The target is a toxin of the Txe/YoeB family from Porphyromonas, possibly one domain of a longer protein. Toxins of this family are typically paired with an antitoxin and cut messenger RNA. All structures and binding effects described here are computed predictions; none is a laboratory measurement.

Target sequence: MSYKILFTKRADREYKDLQRSGMKSVVAKATRLLLEMKDTPRKGGGKPEILRHYLGKEVWSRRLDKKNRMVYEIRDGEIIVLVLSVTGHYDDK

The site combines strand residues (Lys4, Leu6, Glu73, Arg75, Ile79, Ile80, Leu82) with loop residues (Met1, Ser2, Tyr3, Thr8, Asp76, Gly77, Glu78). It therefore offers greasy side chains, both signs of charge and exposed backbone. The binder is an antibody Fv with a heavy chain (HC) and a light chain (LC). Residues are counted straight along each chain, not by an antibody numbering scheme.

Starting design, HC then LC: VH: QVQLQQSGAELSKPGASVKMSCKASGYTFTDFIMHWIKQRPGQGLEWIGYIRPYSGFTEYNQNFKDKATLTADKSSSTAYMELSSLTSEDSAVYYCARRARGFNYWGQGTTLTVSS VL: DIQLTQSPSSLAVSAGDNVTMSCKSSQSVLDEDVEINFLAWYQQKPGQSPKLLIYWASNRYSGVPDRFTGSGSGTDFTLTISRVQVEDLAIYYCHQAYSGHTFGGGTKLEIK

The two are predicted to dock like this:
């Protein structure tokens, strides 16, 4: 069953900012990882790692490059991947 | 092809405990959350809690935190619910249900009767 | 906790009629982060387990006839059954998954 990929307002803005930055290779990787997460949200490129300080939520990260990560929540009950952040350092706020 | 086969009807005394099972087939057991739901005649449906089989993580309705214990055995693809300190209020049909954008598959239900 | 109030509690109609039933939540079930209403509808025929009809307020589950339609957002939701058939005799429950899990009290549909 394929996951639906959704973005928070923050993540959507960050992804658009990334696209406008001219960082074509980072954007291309983000797009490829988003497609992979439809079927394998816990496995694949970008070294998927679970983040433990999100109590009650299943949150992961994948690397886009040395400085940029994608942070996302998996909601298995809804078969949703919710992208929380696309830029730089993830933030538990 | 997805099936949730629940254990048979239970007759129990007040104060006892009962453990019922839900065996999953036709899908990868650890990929989906298993929920438990209570139905008393005339009272509709009441959510008990869920378990994530791959990790054993559970969440309970606050009304059931001291009543129900959910476990899972990955090797047998079976979820379990134990009900403790039984009273007549626990007499009901209990369903297991797999969640995927809704409770898309349900077991046939286990009827529990608690009588003195 | 989010309470769901269904109305009417019961109704009886003739085969071929269109019916509408309501589910009202005490708080919004619209998750604004994903723009999804986490509200579902279930059908329970006599002696059977519930069956999923509608998820996310308006998405029909696989194999559900197109005469079943879910609509609404936030706090007010509707299930409509067009051209009701004899096999639609059931109790219909709404359910929310926005905060915990809550079911409505049900609407019993009878066919005259």
């Amino acid at each position: 069953m394929s996951y639906k990929i959704l973005f928070t307002k923050r993540a959507d803005r960050e992804y658009k900012d990334l696209q406008r930055s001219g960082m074509k290779s980072v954007v291309a990787k983000a797009t490829r990882l988003l497609l992979e997460m439809k079927d394998t949200p816990r496995k694949g490129g970008g070294k998927p790692e679970i983040l433990r300080h999100y109590l009650g939520k299943e949150v992961w990260s994948r690397r886009l490059d040395k400085k940029n990560r994608m942070v996302y929540e998996i909601r298995d009950g809804e078969i949703i991947v919710l992208v929380l952040s696309v830029t730089g350092h993830y933030d538990d706020k | 092809q997805v099936q949730l086969q629940q254990s048979g009807a239970e007759l129990s005394k007040p104060g006892a405990s009962v453990k019922m099972s839900c065996k999953a087939s036709g899908y990868t057991f650890t990929d989906f959350i298993m929920h438990w739901i209570k139905q008393r005649p005339g009272q509709g449906l009441e959510w008990i809690g869920y378990i994530r089989p791959y990790s054993g993580f559970t969440e309970y309705n606050q009304n059931f935190k001291d009543k129900a214990t959910l476990t899972a055995d990955k090797s047998s693809s079976t979820a379990y619910m134990e009900l403790s300190s039984l009273t007549s209020e626990d007499s009901a049909v209990y369903y297991c249900a797999r969640r995927a954008r809704g409770f898309n598959y349900w077991g046939q239900g286990t009827t529990l009767t608690v009588s003195s | 906790d989010i309470q769901l109030t269904q109305s009417p509690s019961s109704l009886a109609v003739s085969a071929g009629d269109n019916v509408t039933m309501s589910c009202k939540s005490s708080q919004s079930v619209l998750d604004e982060d994903v723009e999804i209403n986490f509200l579902a509808w279930y059908q329970q025929k006599p002696g059977q387990s519930p069956k999923l009809l509608i998820y996310w307020a308006s998405n029909r589950y696989s194999g559900v006839p197109d005469r079943f339609t879910g609509s609404g957002s936030g706090t007010d939701f509707t299930l409509t059954i067009s051209r009701v058939q004899v096999e639609d005799l059931a109790i219909y429950y709404c359910h929310q998954a926005y905060s915990g899990h809550t079911f409505g009290g049900g609407t019993k549909l009878e066919i005259k």

This design is the first baseline. Each step below asks what one replacement, or several together, does to predicted binding relative to the baseline of that moment.

Step 1 concerns HC Ala100, in CDR-H3, whose small side chain rests against target Ile79. What does A100N do, putting a larger, polar amide there?

Prediction: computed binding goes down by a large margin, and the baseline stands. The model finds no dependable placement for the variant, so there are no new contacts to read. A likely reason is that asparagine brings bulk and polarity to a spot that suits a small, nonpolar group.

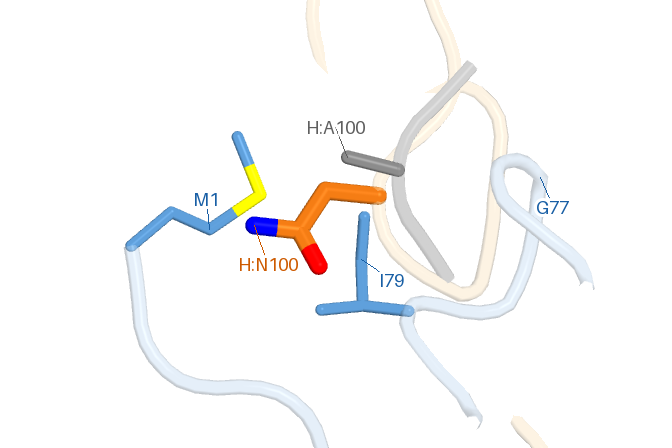
Close-up of HC A100N, with the old side chain in gray, the new one in orange and target residues Met1, Gly77 and Ile79 in blue. These views use one predicted model apiece and draw its polar contacts as dashes; some don't hold up in repeat predictions, and the text doesn't count them.

Step 2 makes two replacements. HC A100L enlarges the same alanine beside target Ile79 but keeps it greasy. LC F38D, in CDR-L1, exchanges an aromatic ring that lies on target Glu78 and Ile80 for a short acid. How does the pair fare?

Prediction: the variant scores far below the baseline, which is kept. Its docked arrangement is too uncertain to interpret. Aspartate plausibly hurts, since it gives up the ring's greasy surface and adds negative charge near Glu78, but this step cannot separate its effect from that of Leu100.

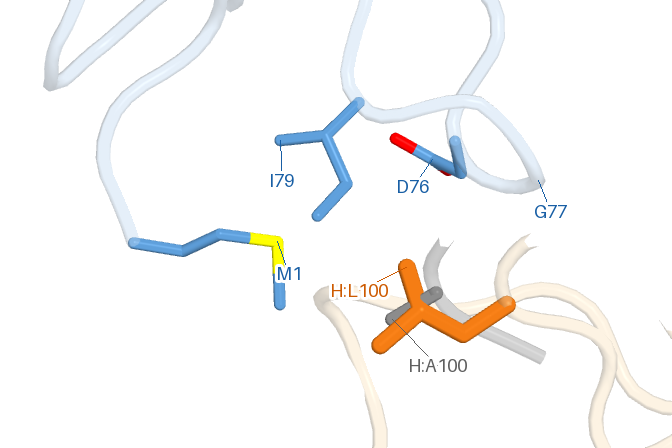
Close-up of HC A100L, with target residues Met1, Asp76, Gly77 and Ile79.

Step 3 also pairs two replacements on HC. S55D, in CDR-H2, adds a negative charge where serine has no lasting contact with the target. R99P, in CDR-H3, replaces an arginine that lies on target Gly77 and forms a salt bridge with Glu78. Does predicted affinity rise or fall?

Prediction: it falls sharply, and neither replacement is carried forward. The model gives no reliable pose. Proline has no charge with which to answer Glu78, which may explain part of the loss, though the share due to Asp55 is unknown.

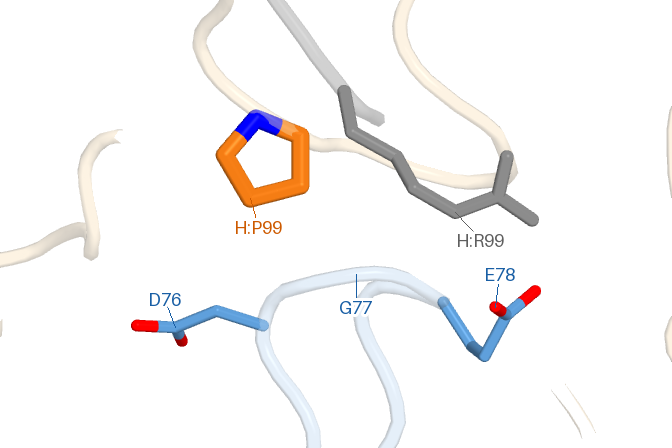
Close-up of HC R99P, with target residues Asp76, Gly77 and Glu78.

Step 4 touches both chains. HC Arg52, in CDR-H2, forms salt bridges with target Glu58 and Asp76, although it also sits near the like-charged Arg42. LC Asp31, in CDR-L1, forms a salt bridge with target Arg75. What follows from HC R52I together with LC D31H?

Prediction: the predicted effect is strongly negative, so the baseline is unchanged. No trustworthy interface emerges. Both replacements remove a charge that is matched by an opposite one on the target, a reasonable explanation for the loss, but the two are not tested apart.

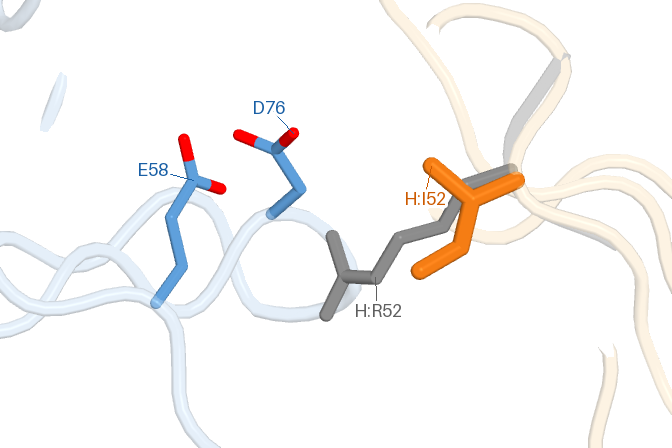
Close-up of HC R52I, the variant laid onto the earlier design's pose, with target residues Glu58 and Asp76.

Step 5 returns to HC Ala100, still resting against target Ile79. Serine is only slightly larger than alanine, but it carries a hydroxyl. Is A100S tolerated?

Prediction: a large predicted loss, and alanine stays in the baseline. Again the model cannot place the binder with confidence. Serine's polarity beside Ile79 may be the problem, although so drastic a result from so small a change is not really explained by the listed contacts.

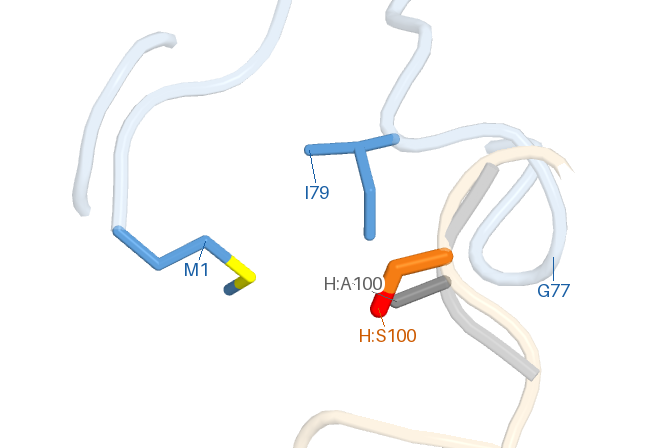
Close-up of HC A100S, with target residues Met1, Gly77 and Ile79.

Step 6 turns to HC Arg101, in CDR-H3. Its backbone pairs with the backbone of target Gly77, while its side chain hydrogen-bonds to the backbone of Glu78 and Ile79 and lies across both residues. Can histidine do the same work in R101H?

Prediction: computed binding drops a long way, and Arg101 is retained. The modelled complex loses its defined pose. Histidine is shorter and usually uncharged, so it probably cannot reproduce arginine's reach and its hydrogen bonding.

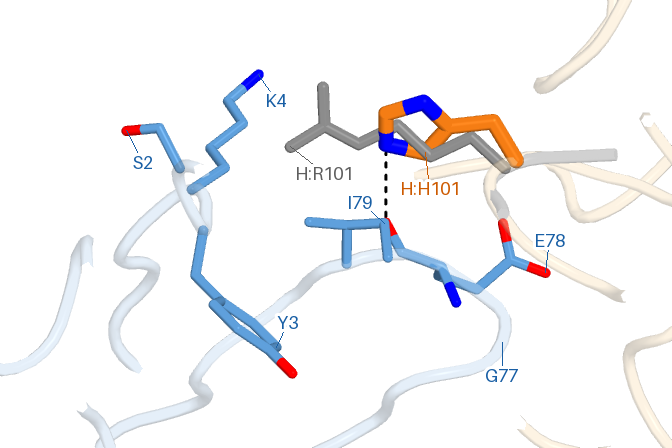
Close-up of HC R101H, with target residues Ser2, Tyr3, Lys4, Gly77, Glu78 and Ile79.

Step 7 combines HC F32Y, in CDR-H1, with LC D33E, in CDR-L1. Phe32 only grazes target Ile79, and Asp33 makes glancing contact with Phe7, Thr8 and Leu82. One replacement adds a hydroxyl, the other lengthens an acid. What do they do together?

Prediction: the variant scores above the baseline, and both replacements are carried forward. HC Tyr32 now hydrogen-bonds to the backbone of target Met1 and lies on Met1 and Ile79. LC Glu33 rests on Thr8 and Leu82 and forms a salt bridge with Arg75. The longer acid and the added hydroxyl plausibly allow these contacts, but the gain belongs to the pair.

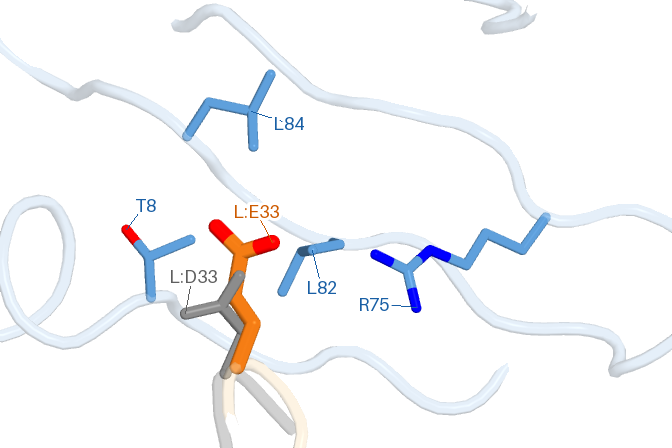
Close-up of LC D33E, with target residues Thr8, Arg75, Leu82 and Leu84.

Step 8 makes three replacements. HC R99K exchanges one positive side chain for another where arginine lies on target Gly77 and bridges to Glu78. LC A97S, in CDR-L3, adds a hydroxyl where alanine just brushes Glu78. LC Y98V trims a neighbor with no steady target contact. Is the set better or worse?

Prediction: there is a predicted gain, and all three join the baseline. HC Lys99 keeps the salt bridge with Glu78 and hydrogen-bonds to the backbone of Gly77. LC Ser97 hydrogen-bonds to Glu78, while Val98 still makes no steady contact. Elsewhere, HC Arg52 is no longer crowded by Arg42, but LC Glu33 now sits near the like-charged Glu73. Extra polar contact around Glu78 may help, yet no single replacement can claim the credit.

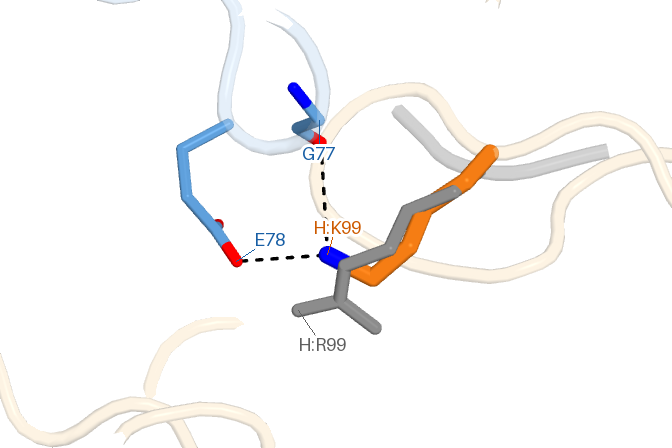
Close-up of HC R99K, with target residues Gly77 and Glu78.

Step 9 looks at LC Ser97 alone, now hydrogen-bonded to target Glu78. S97T keeps the hydroxyl and adds a methyl group. Does that matter?

Prediction: the predicted effect is neutral, and the baseline keeps serine. Thr97 makes the same hydrogen bond to Glu78. The likely reason is that the hydroxyl is preserved, while the extra methyl finds no new partner.

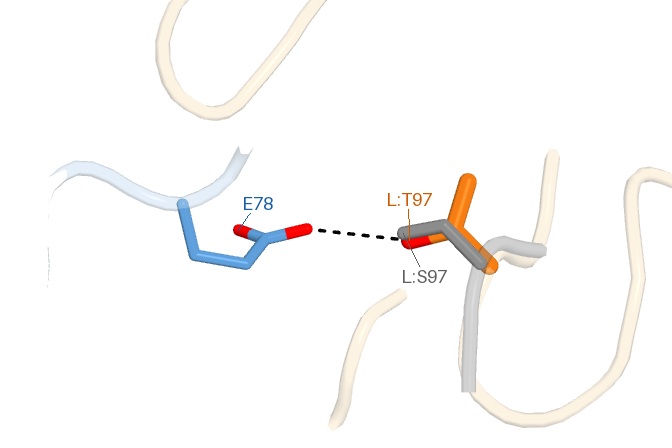
Close-up of LC S97T, with target residue Glu78.

Step 10 takes LC Ile36, in CDR-L1, which makes only light contact with target Leu6 and Ile80. How does the design respond to I36D, which puts a charge there?

Prediction: predicted affinity falls steeply, and the isoleucine remains. Asp36 has no steady target contact, and the whole pose shifts. HC Asp31 gains a salt bridge, packing and a backbone hydrogen bond with target Arg42. In exchange, HC Ile33 leaves Asp76, HC Arg101 loses its bond to the backbone of Ser2, and LC Val34 loses its packing on Leu82. A negative charge beside greasy Leu6 and Ile80 is a poor match, which probably drives the change.

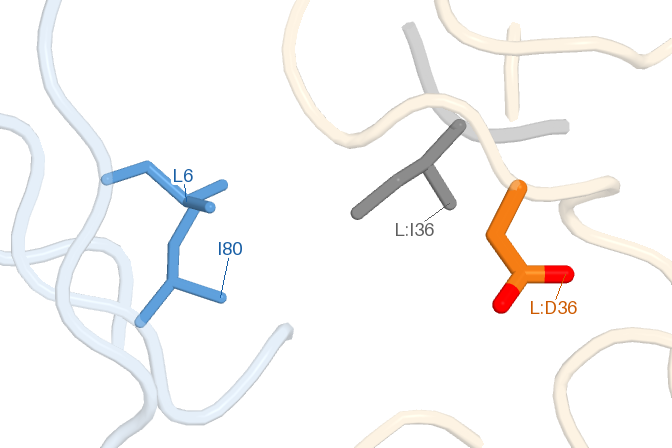
Close-up of LC I36D, with target residues Leu6 and Ile80.

Step 11 changes three places. HC Ile33, in CDR-H1, lies on target Asp76. LC Val34, in CDR-L1, packs against Leu6 and Leu82. LC Trp56, in CDR-L2, covers Lys4 and Ile80 and hydrogen-bonds to Glu78. What happens with HC I33R, LC V34M and LC W56N?

Prediction: the variant lands far below the baseline, which is left as it is. No pose can be relied on. Asparagine lacks tryptophan's broad aromatic surface, a plausible source of loss, but the three effects remain tangled.

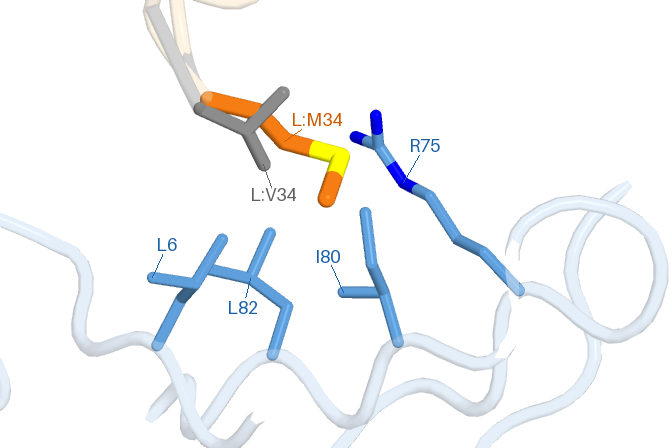
Close-up of LC V34M, the variant laid onto the earlier design's pose, with target residues Leu6, Arg75, Ile80 and Leu82.

Step 12 tests HC A100L by itself, on a baseline that now includes the replacements from steps 7 and 8. Ala100 still rests against target Ile79. Does leucine, a larger greasy group, fit here?

Prediction: computed binding goes down heavily, so alanine is kept. The model once more fails to settle on an interface. Leucine is as nonpolar as the site could ask, so its size is the likelier fault.

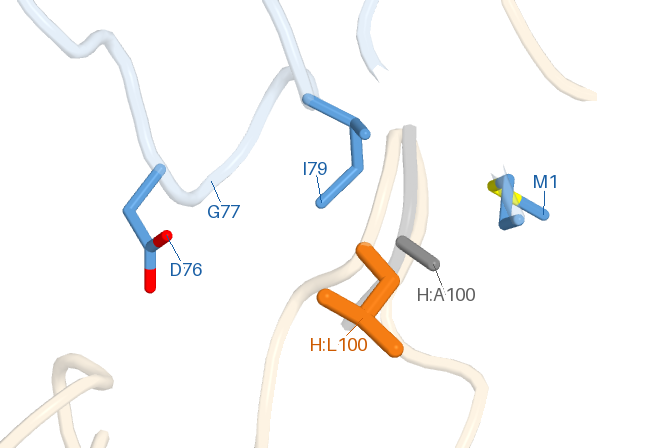
Close-up of HC A100L, with target residues Met1, Asp76, Gly77 and Ile79.

Step 13 replaces three charged residues. HC Arg52 forms a salt bridge with target Asp76. HC Arg101 lies on Met1, Glu78 and Ile79, its side chain hydrogen-bonds to the backbone of Ser2, Glu78 and Ile79, and its backbone pairs with Gly77. LC Glu33 packs on Thr8 and Leu82 and bridges to Arg75, despite the nearby Glu73. What do HC R52N, HC R101I and LC E33M do together?

Prediction: a severe predicted loss, with nothing carried forward. The binding arrangement can no longer be modelled with confidence. All three replacements discard a charge that has an opposite partner or hydrogen bonds on the target, which probably accounts for much of the damage, though not in known shares.

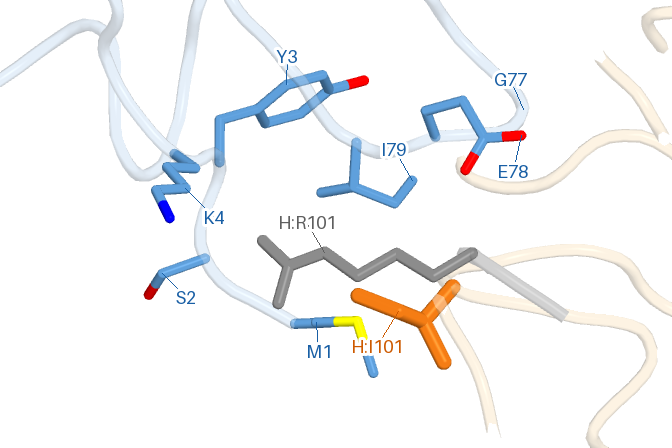
Close-up of HC R101I, the variant laid onto the earlier design's pose, with target residues Met1, Ser2, Tyr3, Lys4, Gly77, Glu78 and Ile79.

Step 14 examines HC Ile33 alone. Its greasy side chain lies on target Asp76, a charged residue. Is I33Q, with a polar amide, an improvement or a setback?

Prediction: the predicted effect is positive, and Gln33 enters the baseline. It hydrogen-bonds to Asp76 and lies on both Asp76 and Gly77. HC Arg52 now also packs on Asp76, and HC Tyr32 on Met1. Glutamine probably suits the site because it can hydrogen-bond to an acid, which isoleucine cannot.

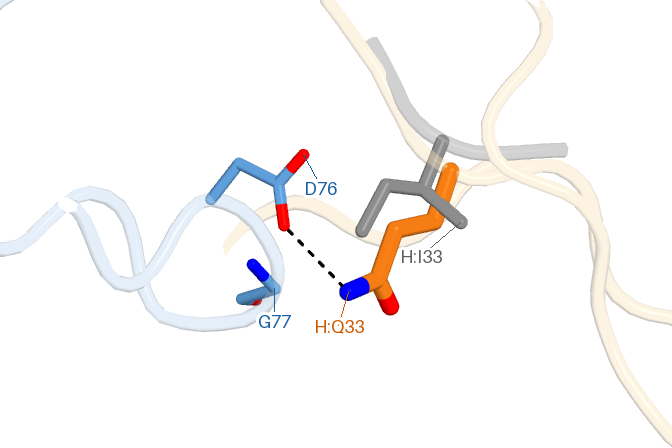
Close-up of HC I33Q, with target residues Asp76 and Gly77.

Step 15 pairs HC K99H with LC D31Y. Lys99 hydrogen-bonds to the backbone of target Gly77, packs on it and bridges to Glu78. Asp31 forms a salt bridge with Arg75. Can aromatic side chains stand in for these charges?

Prediction: the pair scores far below the baseline, and both original residues stay. His99 keeps its contacts with Gly77 but loses the salt bridge with Glu78. Tyr31 hydrogen-bonds to Glu73 and lies on Arg75 and Leu82, but its salt bridge is gone too. Nearby, HC Gln33, Arg52 and Arg101 each lose some packing. Losing two charge pairs is the probable cause, with the split between them unresolved.

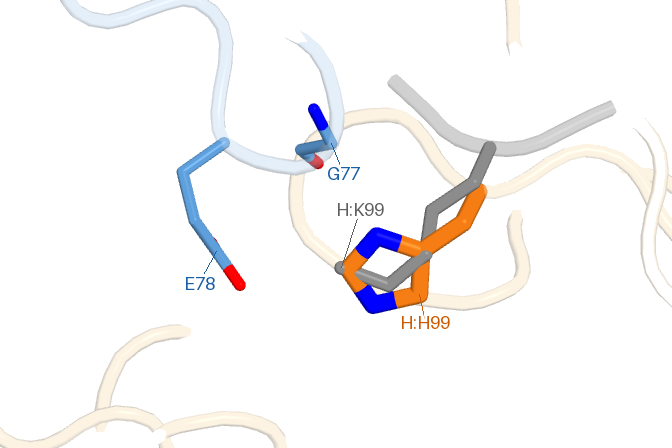
Close-up of HC K99H, with target residues Gly77 and Glu78.

Step 16 alters three neighbors of the loop and strand. HC Asp31 touches target Tyr3 and Asp76 only lightly. HC Tyr32 hydrogen-bonds to the backbone of Met1 and packs on Met1 and Ile79. LC Glu33 packs on Thr8 and Leu82 and bridges to Arg75, near Glu73. What is the joint effect of HC D31S, HC Y32E and LC E33D?

Prediction: predicted affinity drops by a wide margin, and the baseline holds. Ser31 and Glu32 make only passing contact, Asp33 keeps the salt bridge but not the packing, and HC Gln33 loses its contacts with Asp76. Glu32 places a negative charge near Asp76, which may contribute, but the three replacements are not separated.

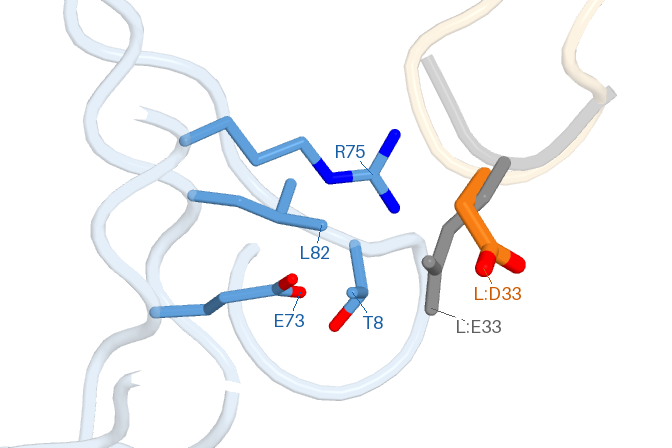
Close-up of LC E33D, with target residues Thr8, Glu73, Arg75 and Leu82.

Step 17 visits HC Phe57, in CDR-H2, which has no steady contact with the target. Does F57Y, which adds a hydroxyl to the ring, change anything?

Prediction: computed binding is essentially level, and phenylalanine stays. Tyr57 does pack on target Gly56, but this new contact brings no predicted benefit, perhaps because glycine offers so little surface.

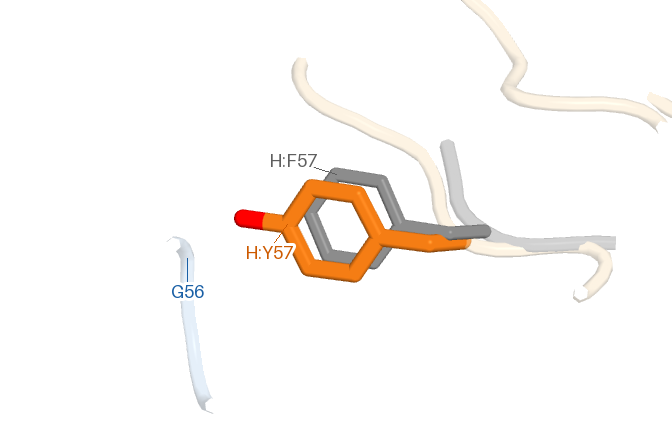
Close-up of HC F57Y, with target residue Gly56.

Step 18 comes back to LC Ser97 and its hydrogen bond to target Glu78. S97G removes the side chain altogether. How much does the design depend on it?

Prediction: scores stay about even with the baseline, which keeps serine. Gly97 merely skims Glu78, and the hydrogen bond is gone. The bond therefore seems to add little, perhaps because other binder residues already engage Glu78.

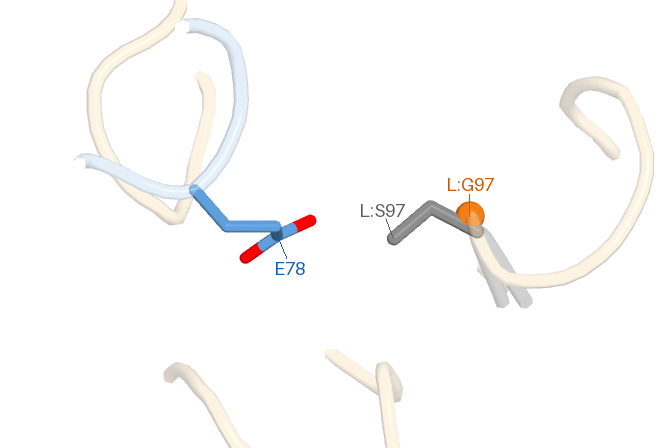
Close-up of LC S97G, with target residue Glu78.

The best design overall is thus the baseline set at step 14. It carries HC F32Y, I33Q and R99K with LC D33E, A97S and Y98V, and its predicted binding is far better than the starting design's.

Final design, HC then LC: VH: QVQLQQSGAELSKPGASVKMSCKASGYTFTDYQMHWIKQRPGQGLEWIGYIRPYSGFTEYNQNFKDKATLTADKSSSTAYMELSSLTSEDSAVYYCARKARGFNYWGQGTTLTVSS VL: DIQLTQSPSSLAVSAGDNVTMSCKSSQSVLDEEVEINFLAWYQQKPGQSPKLLIYWASNRYSGVPDRFTGSGSGTDFTLTISRVQVEDLAIYYCHQSVSGHTFGGGTKLEIK

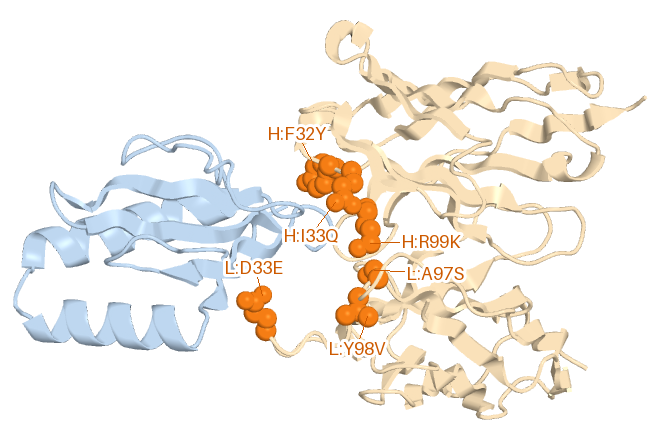
The whole final complex, with the target in pale blue, the binder in pale orange and the side chains that differ from the start as orange spheres.

What does this target want from a binder, as far as the predictions show? The clearest demand is at HC 100, beside target Ile79, where they favor alanine: asparagine, serine and leucine each fail alone, so both added bulk and added polarity are best avoided. HC 101 favors arginine, which reaches the backbone of the target's loop and strand; histidine alone is costly, and isoleucine fails in company. HC 33 favors glutamine over isoleucine beside Asp76, while arginine there is tested only within a losing group.

Other preferences are less certain, because the replacements came together. The models favor positive charge at HC 52, facing Asp76, and at HC 99, facing Glu78, where lysine appears in a winning set and proline and histidine in losing ones. They favor acids at LC 31 and LC 33, facing Arg75, with glutamate at 33 also packing on Thr8 and Leu82. Tyrosine at HC 32 looks useful against Met1 and Ile79, and glutamate there looks doubtful.

Toward Leu6, Ile80 and Leu82, the light chain is best kept greasy. Aspartate at LC 36 is clearly harmful in the predictions, while the case for keeping Val34, Phe38 and Trp56 rests on grouped replacements. LC 97 is permissive, since serine, threonine and glycine score alike, and HC 57 accepts phenylalanine or tyrosine. A new contact, then, is not in itself a predicted gain. What the predictions favor is matched charge around the loop, a small nonpolar residue at HC 100 and greasy cover over the strands.